# Interface replacements in a minibinder for a TM2 domain-containing protein

The target was a TM2 domain-containing protein from Pseudomonadota.

Target sequence: MSTIVQRPPLNPYLVLAIAVAFPGAGHVVTGYPERGLRFAFFTLLFVVFTWHFSTPEQSFVGRSAGGLFVWALSIPDAYKLARVQYEQWKSKRLRG

Starting binder and first template: HPESAEEAAKYAKLIAFMIGSIAYFLEHGDLSAMELMAYVGMTEFVVMVAEKKGHKKLAKKAKKLLKKVKKKYKKREKEEKEEALNN

Predicted starting complex, target first:
């Protein structure tokens, strides 16, 4: 397959920023769209779930906490994928 | 009354959907340790809500699911630790 074009893997810190900006986006840009979709799906679903079980007594932050939890866990998972890709690319360069 | 009964059925359907969705992807997905940690937290919340809303049958199902998720999480976490140690 073509690896000749100037295509280093995305900067892991850039992937991190993308993952913070949108749930599952970090996984998509690193080539894992199925995992990204699962994170996005459950982030949305759990937001909806916690909104339906949030009462007027709870703060606005409390109503969003379920989605924030899933979103927050997606970030290090995406970063790990980006880091692995970077290390694999760097290893290939050292050989060559 | 009708609003209360309709709301109770709506909540039961939502709880059941959460349980089914988590169970489906637990069985059929290739899940990372972080993803499984998210599933543990989601399932724990589903158990709490089902108990608070008085859905004993669904709470029992959610507790059984929680055991499965935790077991798979511990197994996957151990596998990822071993992968990291191998450099």
């Amino acid at each position: 397959m073509s690896t000749i074009v100037q295509r280093p893997p995305l900067n892991p810190y850039l992937v991190l920023a993308i993952a913070v900006a949108f749930p599952g986006a970090g996984h998509v840009v690193t080539g894992y769209p199925e995992r990204g979709l699962r994170f996005a799906f459950f982030t949305l679903l759990f937001v909806v779930f916690t909104w339906h079980f949030s009462t007027p007594e709870q703060s606005f932050v409390g109503r969003s906490a379920g989605g924030l939890f899933v979103w927050a866990l997606s970030i290090p998972d995406a970063y790990k994928l980006a880091r692995v890709q970077y290390e694999q690319w760097k290893s290939k360069r050292l050989r060559g | 009354h009708p609003e209360s009964a309709e709301e109770a059925a709506k909540y039961a359907k939502l709880i059941a959907f959460m349980i089914g969705s988590i169970a489906y992807f637990l069985e059929h997905g290739d899940l990372s340790a972080m993803e499984l940690m998210a599933y543990v937290g989601m399932t724990e919340f589903v158990v709490m809500v089902a108990e608070k809303k008085g859905h004993k049958k669904l709470a029992k199902k959610a507790k059984k699911l929680l055991k499965k998720v935790k077991k798979k999480y511990k197994k996957r976490e151990k596998e990822e630790k071993e992968e990291a140690l191998n450099n």

All structures and binding effects described here were computed, not measured.

## Trial 1

I15W/D30E/K53M altered both ends of the binder's interface. I15 had rested on target F49 and F53, loop residue D30 had made a backbone hydrogen bond to target R38, and K53 had touched target F53. The variant underperformed badly in silico, with no reliable pose. Tryptophan may have crowded the phenylalanines, but the replacements could not be judged separately.

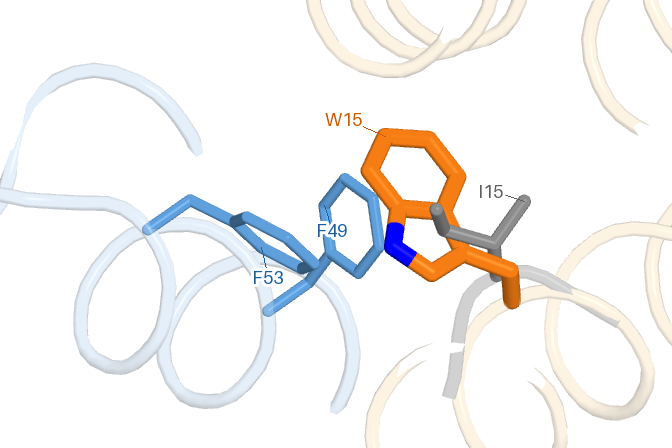
I15W overlaid on the template's pose by target F49 and F53, with the old side chain gray, the new one orange and target residues blue. Here and below, any dashes link polar atoms that lie close in one sampled model; the text follows the consensus of the predictions, so the two can differ.

## Trial 2

In L14E/F25Q/Y39M, binder L14 had contacted target F49, H52 and F53; F25, target R38, F41 and F42; and Y39, target F42. The variant was predicted to bind more weakly. Its placement was uncertain, but polar side chains plausibly suited these largely aromatic patches poorly.

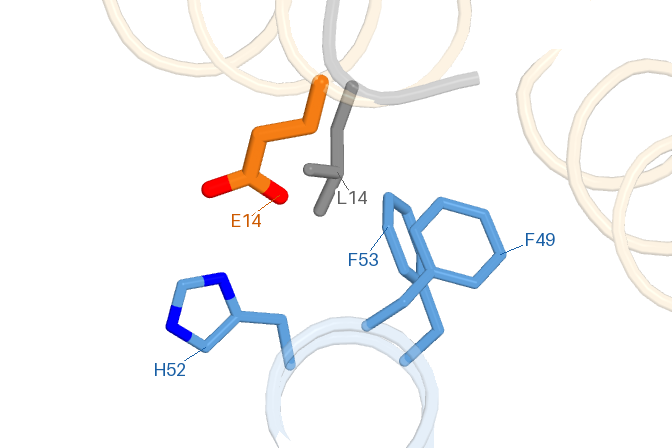
L14E beside target F49, H52 and F53.

## Trial 3

F17Y/F45I changed binder F17, which lay against target F41 and L45, and binder F45, which covered target F46, F49 and T50. The pair was predicted to be severely damaging, and no dependable complex emerged. Either a hydroxyl in nonpolar surroundings or the loss of a broad ring could have been responsible.

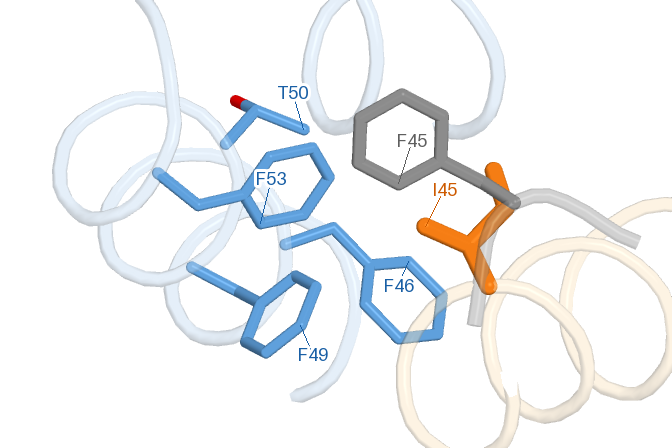
F45I with target F46, F49, T50 and F53.

## Trial 4

Before K10N/M18Y/D30E, binder K10 had grazed target H52, M18 had nestled among target L45, F46 and F49, and D30 had hydrogen-bonded to target R38. The combination was predicted to impair binding.

N10 made no lasting contact, and E30 kept the backbone bond. Y18 retained methionine's partners and added hydrogen bonds to the backbone of target L45 and F49. Binder V46 reached target F46, but I15 lost target F49, so the rigid tyrosine may have disturbed neighboring packing.

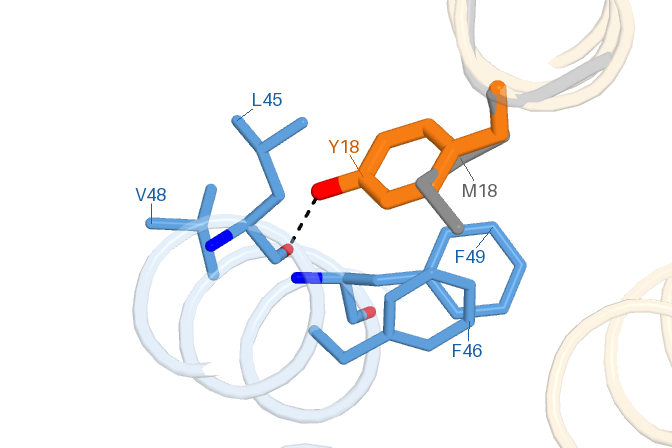
M18Y among target L45, F46, V48 and F49.

## Trial 5

L31W/G41W enlarged binder L31, which leaned on target R38 from the loop, and G41, which only brushed target F69. It was predicted to destabilize the complex greatly. No trustworthy pose was found, perhaps because one or both tryptophans lacked room.

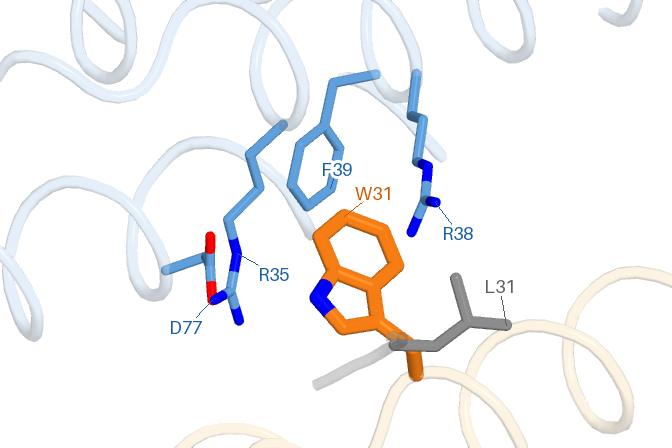
L31W near target R35, R38, F39 and D77.

## Trial 6

D30Y/M34F/V49D replaced binder D30, hydrogen-bonded to target R38; M34, against target L73, P76 and D77; and V49, against target F49 and F53. Predicted binding was far weaker, and the pose was unresolved. Burying aspartate against phenylalanines would be costly, making V49D a suspect, though it was not isolated.

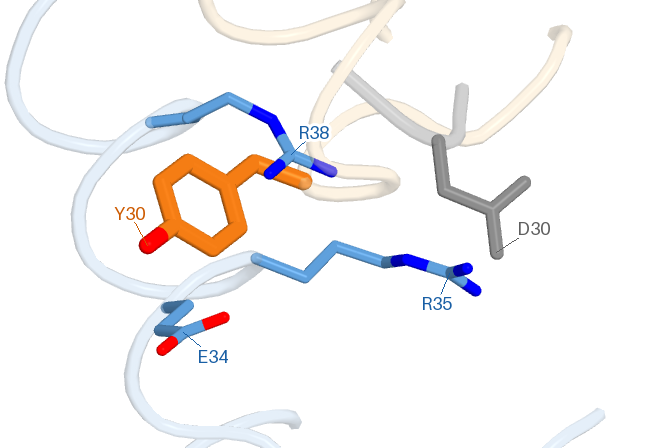
D30Y overlaid on the template's pose by target E34, R35 and R38.

## Trial 7

F25V/D30Y/M42I changed binder F25 and D30, both at target R38, and M42, which reached target F42, F46 and V70. F25 had also covered target F41 and F42. The set was predicted to impair binding severely and gave no credible arrangement. Valine and isoleucine may have lacked the reach of the originals, although D30Y could have contributed.

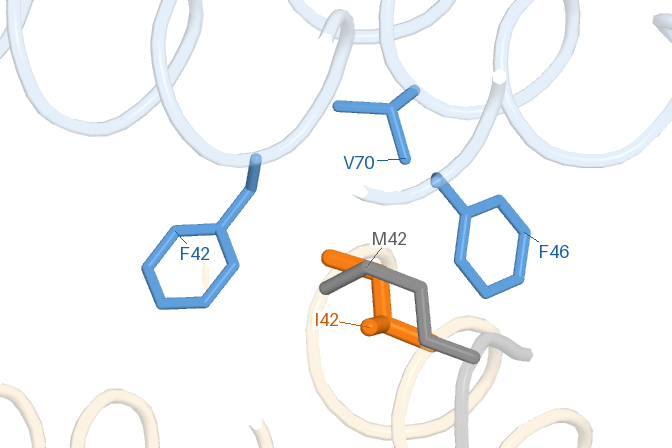
M42I with target F42, F46 and V70.

## Trial 8

In F17W/E35K/M37F, binder F17 had touched target F41 and L45, E35 had formed a salt bridge with target R38 and touched F39, and M37 had met target L73. The variant underperformed by a wide margin in silico, with no settled pose. Lysine facing arginine probably turned attraction into repulsion, and the larger rings may also have fitted poorly.

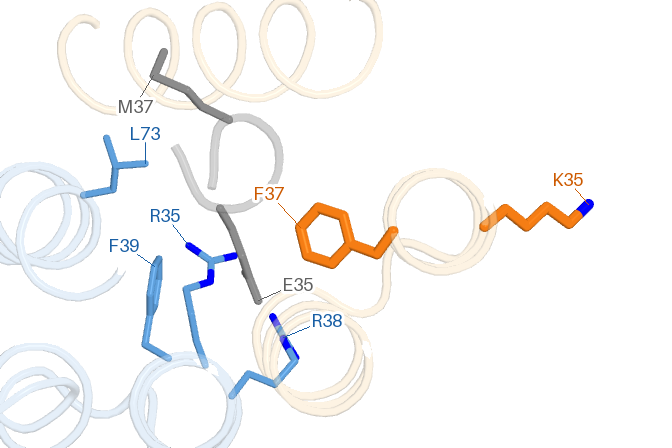
E35K and M37F overlaid on the template's pose by target R35, R38, F39 and L73.

## Trial 9

M34Y acted alone on the binder's second helix, where methionine had contacted target L73, P76 and D77. It was predicted to improve binding and became the template.

Y34 kept target P76 and D77 but gave up L73. Aromatic rings pack well against proline, and a hydroxyl is compatible with a nearby carboxylate, which may explain the gain.

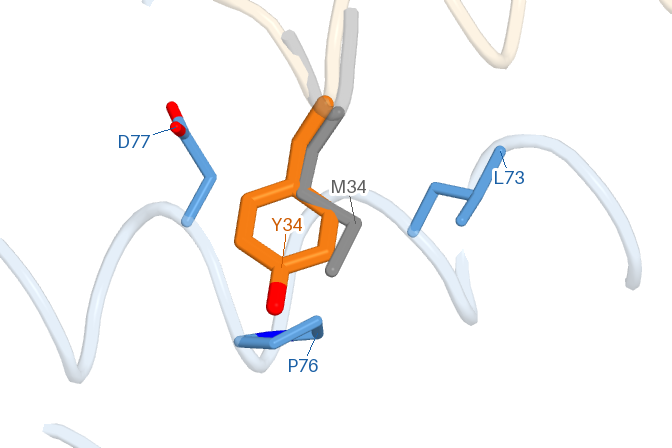
M34Y beside target L73, P76 and D77.

## Trial 10

Y11N/S21P changed the binder's first helix, where Y11 had touched target F53 and S21 had met target F41 and F42. The pair was predicted to stabilize the complex and was carried forward.

N11 kept target F53 and hydrogen-bonded to H52, while P21 retained serine's partners. Binder K10 gained target H52, and D30 and E35 gained a backbone hydrogen bond and a salt bridge, respectively, to target R35. Binder L14 lost target F49, and F25 lost target F41. The new polar bonds or proline's nonpolar ring may have helped, despite proline's tendency to bend helices; neither replacement was tested alone.

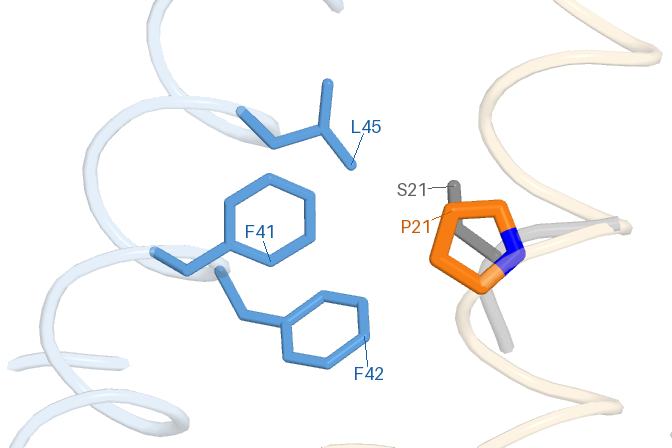
S21P against target F41, F42 and L45.

## Trial 11

K10E/V46I replaced binder K10, then on target H52, and V46, on target F49. It was predicted to be tolerated, without advantage, and the template stayed.

E10 had no persistent contact, while the larger I46 added target F46. Binder L14 regained target F49, and I15 shifted from target F49 to F53. Gains and losses apparently balanced.

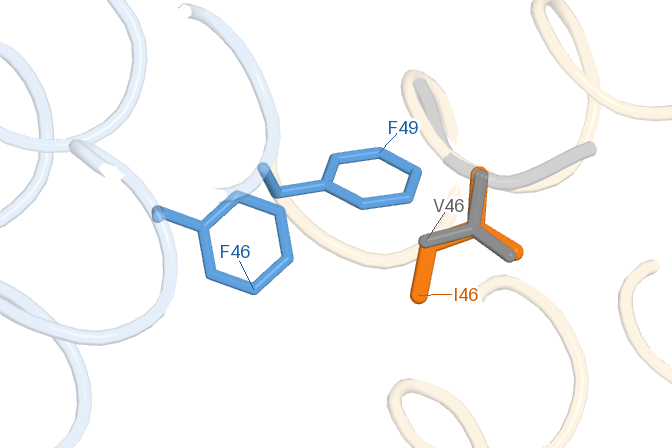
V46I next to target F46 and F49.

## Trial 12

L14N/Y34V replaced binder L14, against target H52 and F53, and Y34, against target P76 and D77. The variant was predicted to bind much more weakly.

N14 hydrogen-bonded to target H52 and kept F53, but V34 lost P76. Elsewhere, binder I22 and V46 gained target F46 and S32 bonded to target R35, while K10, I15 and D30 lost contacts. The new hydrogen bonds probably could not compensate for the smaller nonpolar surface.

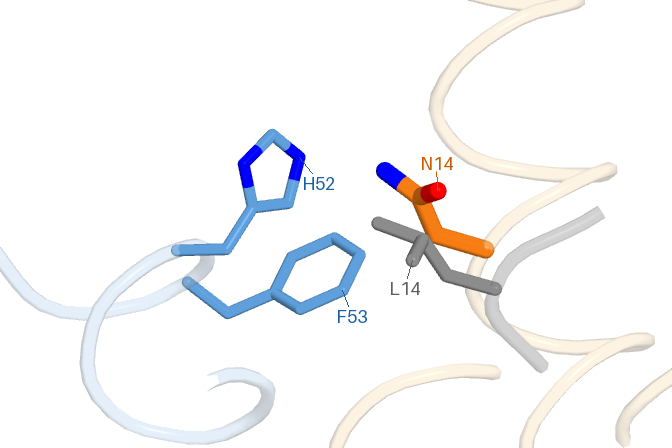
L14N beside target H52 and F53.

## Trial 13

L31M exchanged the binder's loop leucine that lay on target R38. Predicted binding was essentially unchanged, and leucine was retained. M31 only skimmed the arginine, and binder E35 lost its bridge to target R35, suggesting that neither contact was crucial.

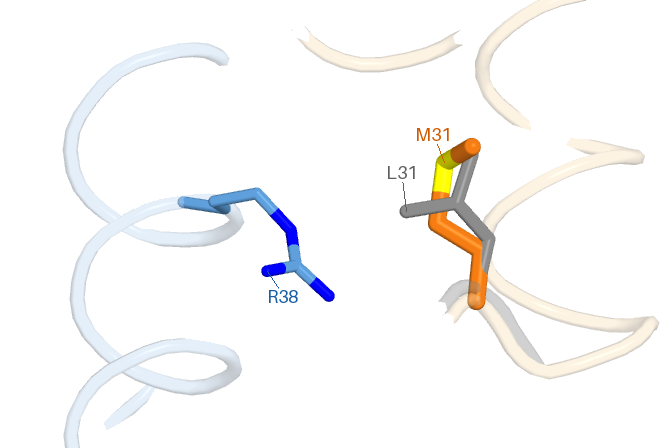
L31M near target R38.

## Trial 14

In H1S/G29A/F45Y, binder H1 and G29 had had no regular target partners, whereas F45 had covered target F46, F49 and T50. The variant outperformed the template in silico and took its place.

S1 stayed clear of the target, A29 gained contact with target R38, and Y45 preserved the ring's contacts. Binder D30 lost its bond to target R35. Alanine's methyl may have added useful packing, and tyrosine's hydroxyl may have suited the area around target T50, but their contributions were not separated.

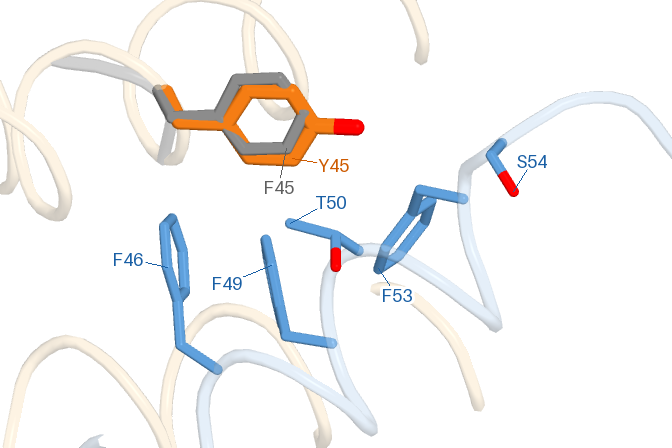
F45Y with target F46, F49, T50, F53 and S54.

## Trial 15

E35T removed the binder glutamate that paired with target R38 and touched target F39. This replacement alone was predicted to be highly damaging, leaving no convincing pose. Short, neutral threonine cannot form the salt bridge. Together with the lysine variant in trial 8, this suggested that the acid anchored this end of the interface.

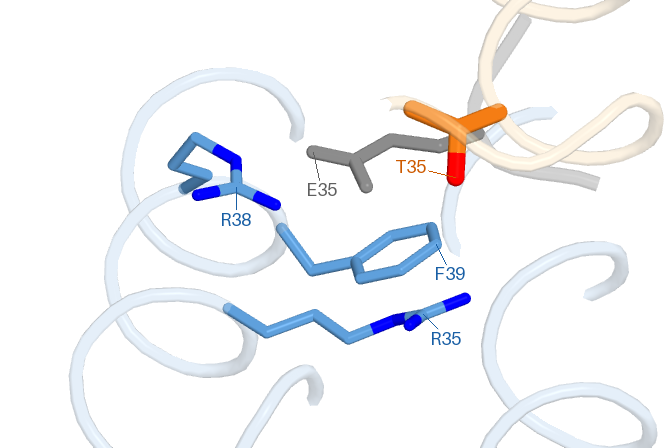
E35T near target R35, R38 and F39.

## Trial 16

K53L replaced the binder lysine lying against target F53. It was predicted to bind more weakly. L53 still touched that ring, while distant binder L31 lost target R38. The contacts offered no clear explanation, but extra hydrophobicity here brought no predicted benefit.

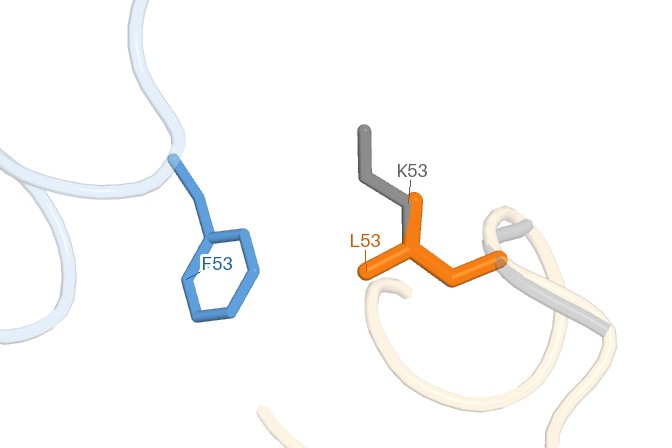
K53L against target F53.

## Trial 17

I15T changed the binder isoleucine resting on target F49. The variant underperformed in silico. T15 made only glancing contact with target F49 and F53, probably being too small and polar to fill the space. With the tryptophan variant in trial 1, this pointed to a medium-sized nonpolar side chain.

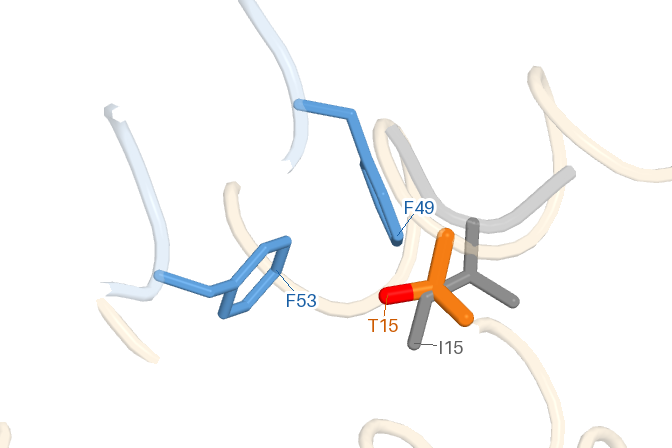
I15T beside target F49 and F53.

## Trial 18

D30E lengthened a binder loop residue that by then only brushed target R35 and R38. It was predicted to be neutral and was not adopted. E30 remained marginally in touch with target R38. This suggested that the accompanying replacements caused the losses in trials 1 and 4, although the template had since changed.

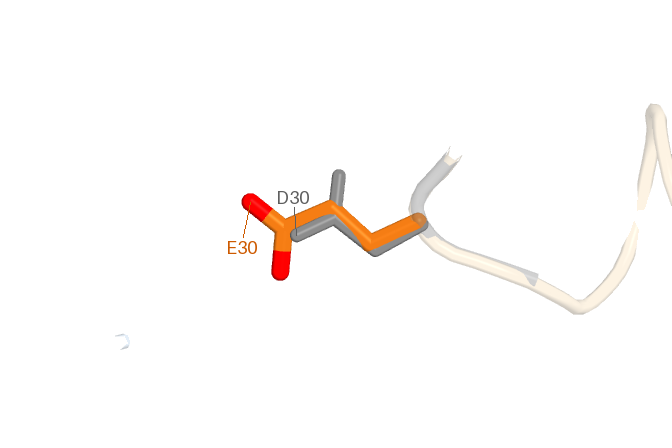
D30E, with no target residue close enough to be drawn.

## The final design and what the target favored

The best design came from trial 14 and carried H1S/Y11N/S21P/G29A/M34Y/F45Y. It far outperformed the starting binder in silico, with a confidently modelled interface.

Final sequence: SPESAEEAAKNAKLIAFMIGPIAYFLEHADLSAYELMAYVGMTEYVVMVAEKKGHKKLAKKAKKLLKKVKKKYKKREKEEKEEALNN

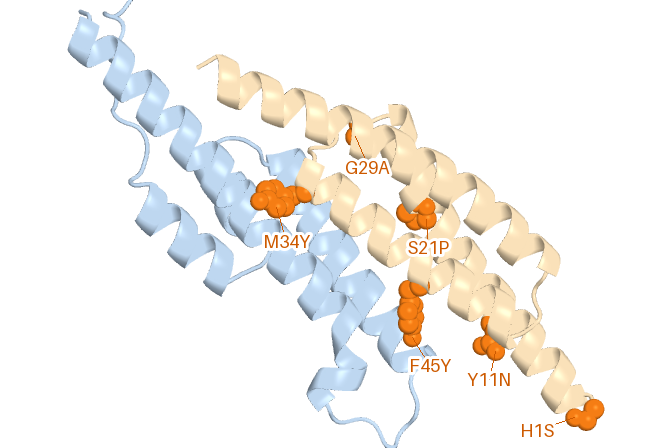
The final complex, with the target pale blue, the binder pale orange and side chains that differ from the start as orange spheres.

The predictions favored nonpolar coverage of the target's helical face from F41 to F53, supplied by binder L14, I15, F17, M18, I22, F25, M42, V46 and V49, with aromatic rings at 39 and 45. Single replacements most clearly supported isoleucine at binder 15, glutamate at 35 opposite target R38, tyrosine at 34 against target P76 and D77, and lysine over leucine at 53.

N11, hydrogen-bonded to target H52, and the compact P21 and A29 were favored only in combinations, as was Y45. The modelled bonds from binder S32 to target D77 and from E80 to target K80 went untested. Binder positions 10, 30, 31 and 46 allowed some variation.

The predictions argued against removing the acid at binder 35 or making 15 smaller and polar. Less certainly, since these replacements came in groups, they disfavored polar residues at 14, 25 and 49, shorter side chains at 34, 42 and 45, and added tryptophans. Extra hydrogen bonds did not ensure tighter predicted binding when nonpolar packing was disturbed.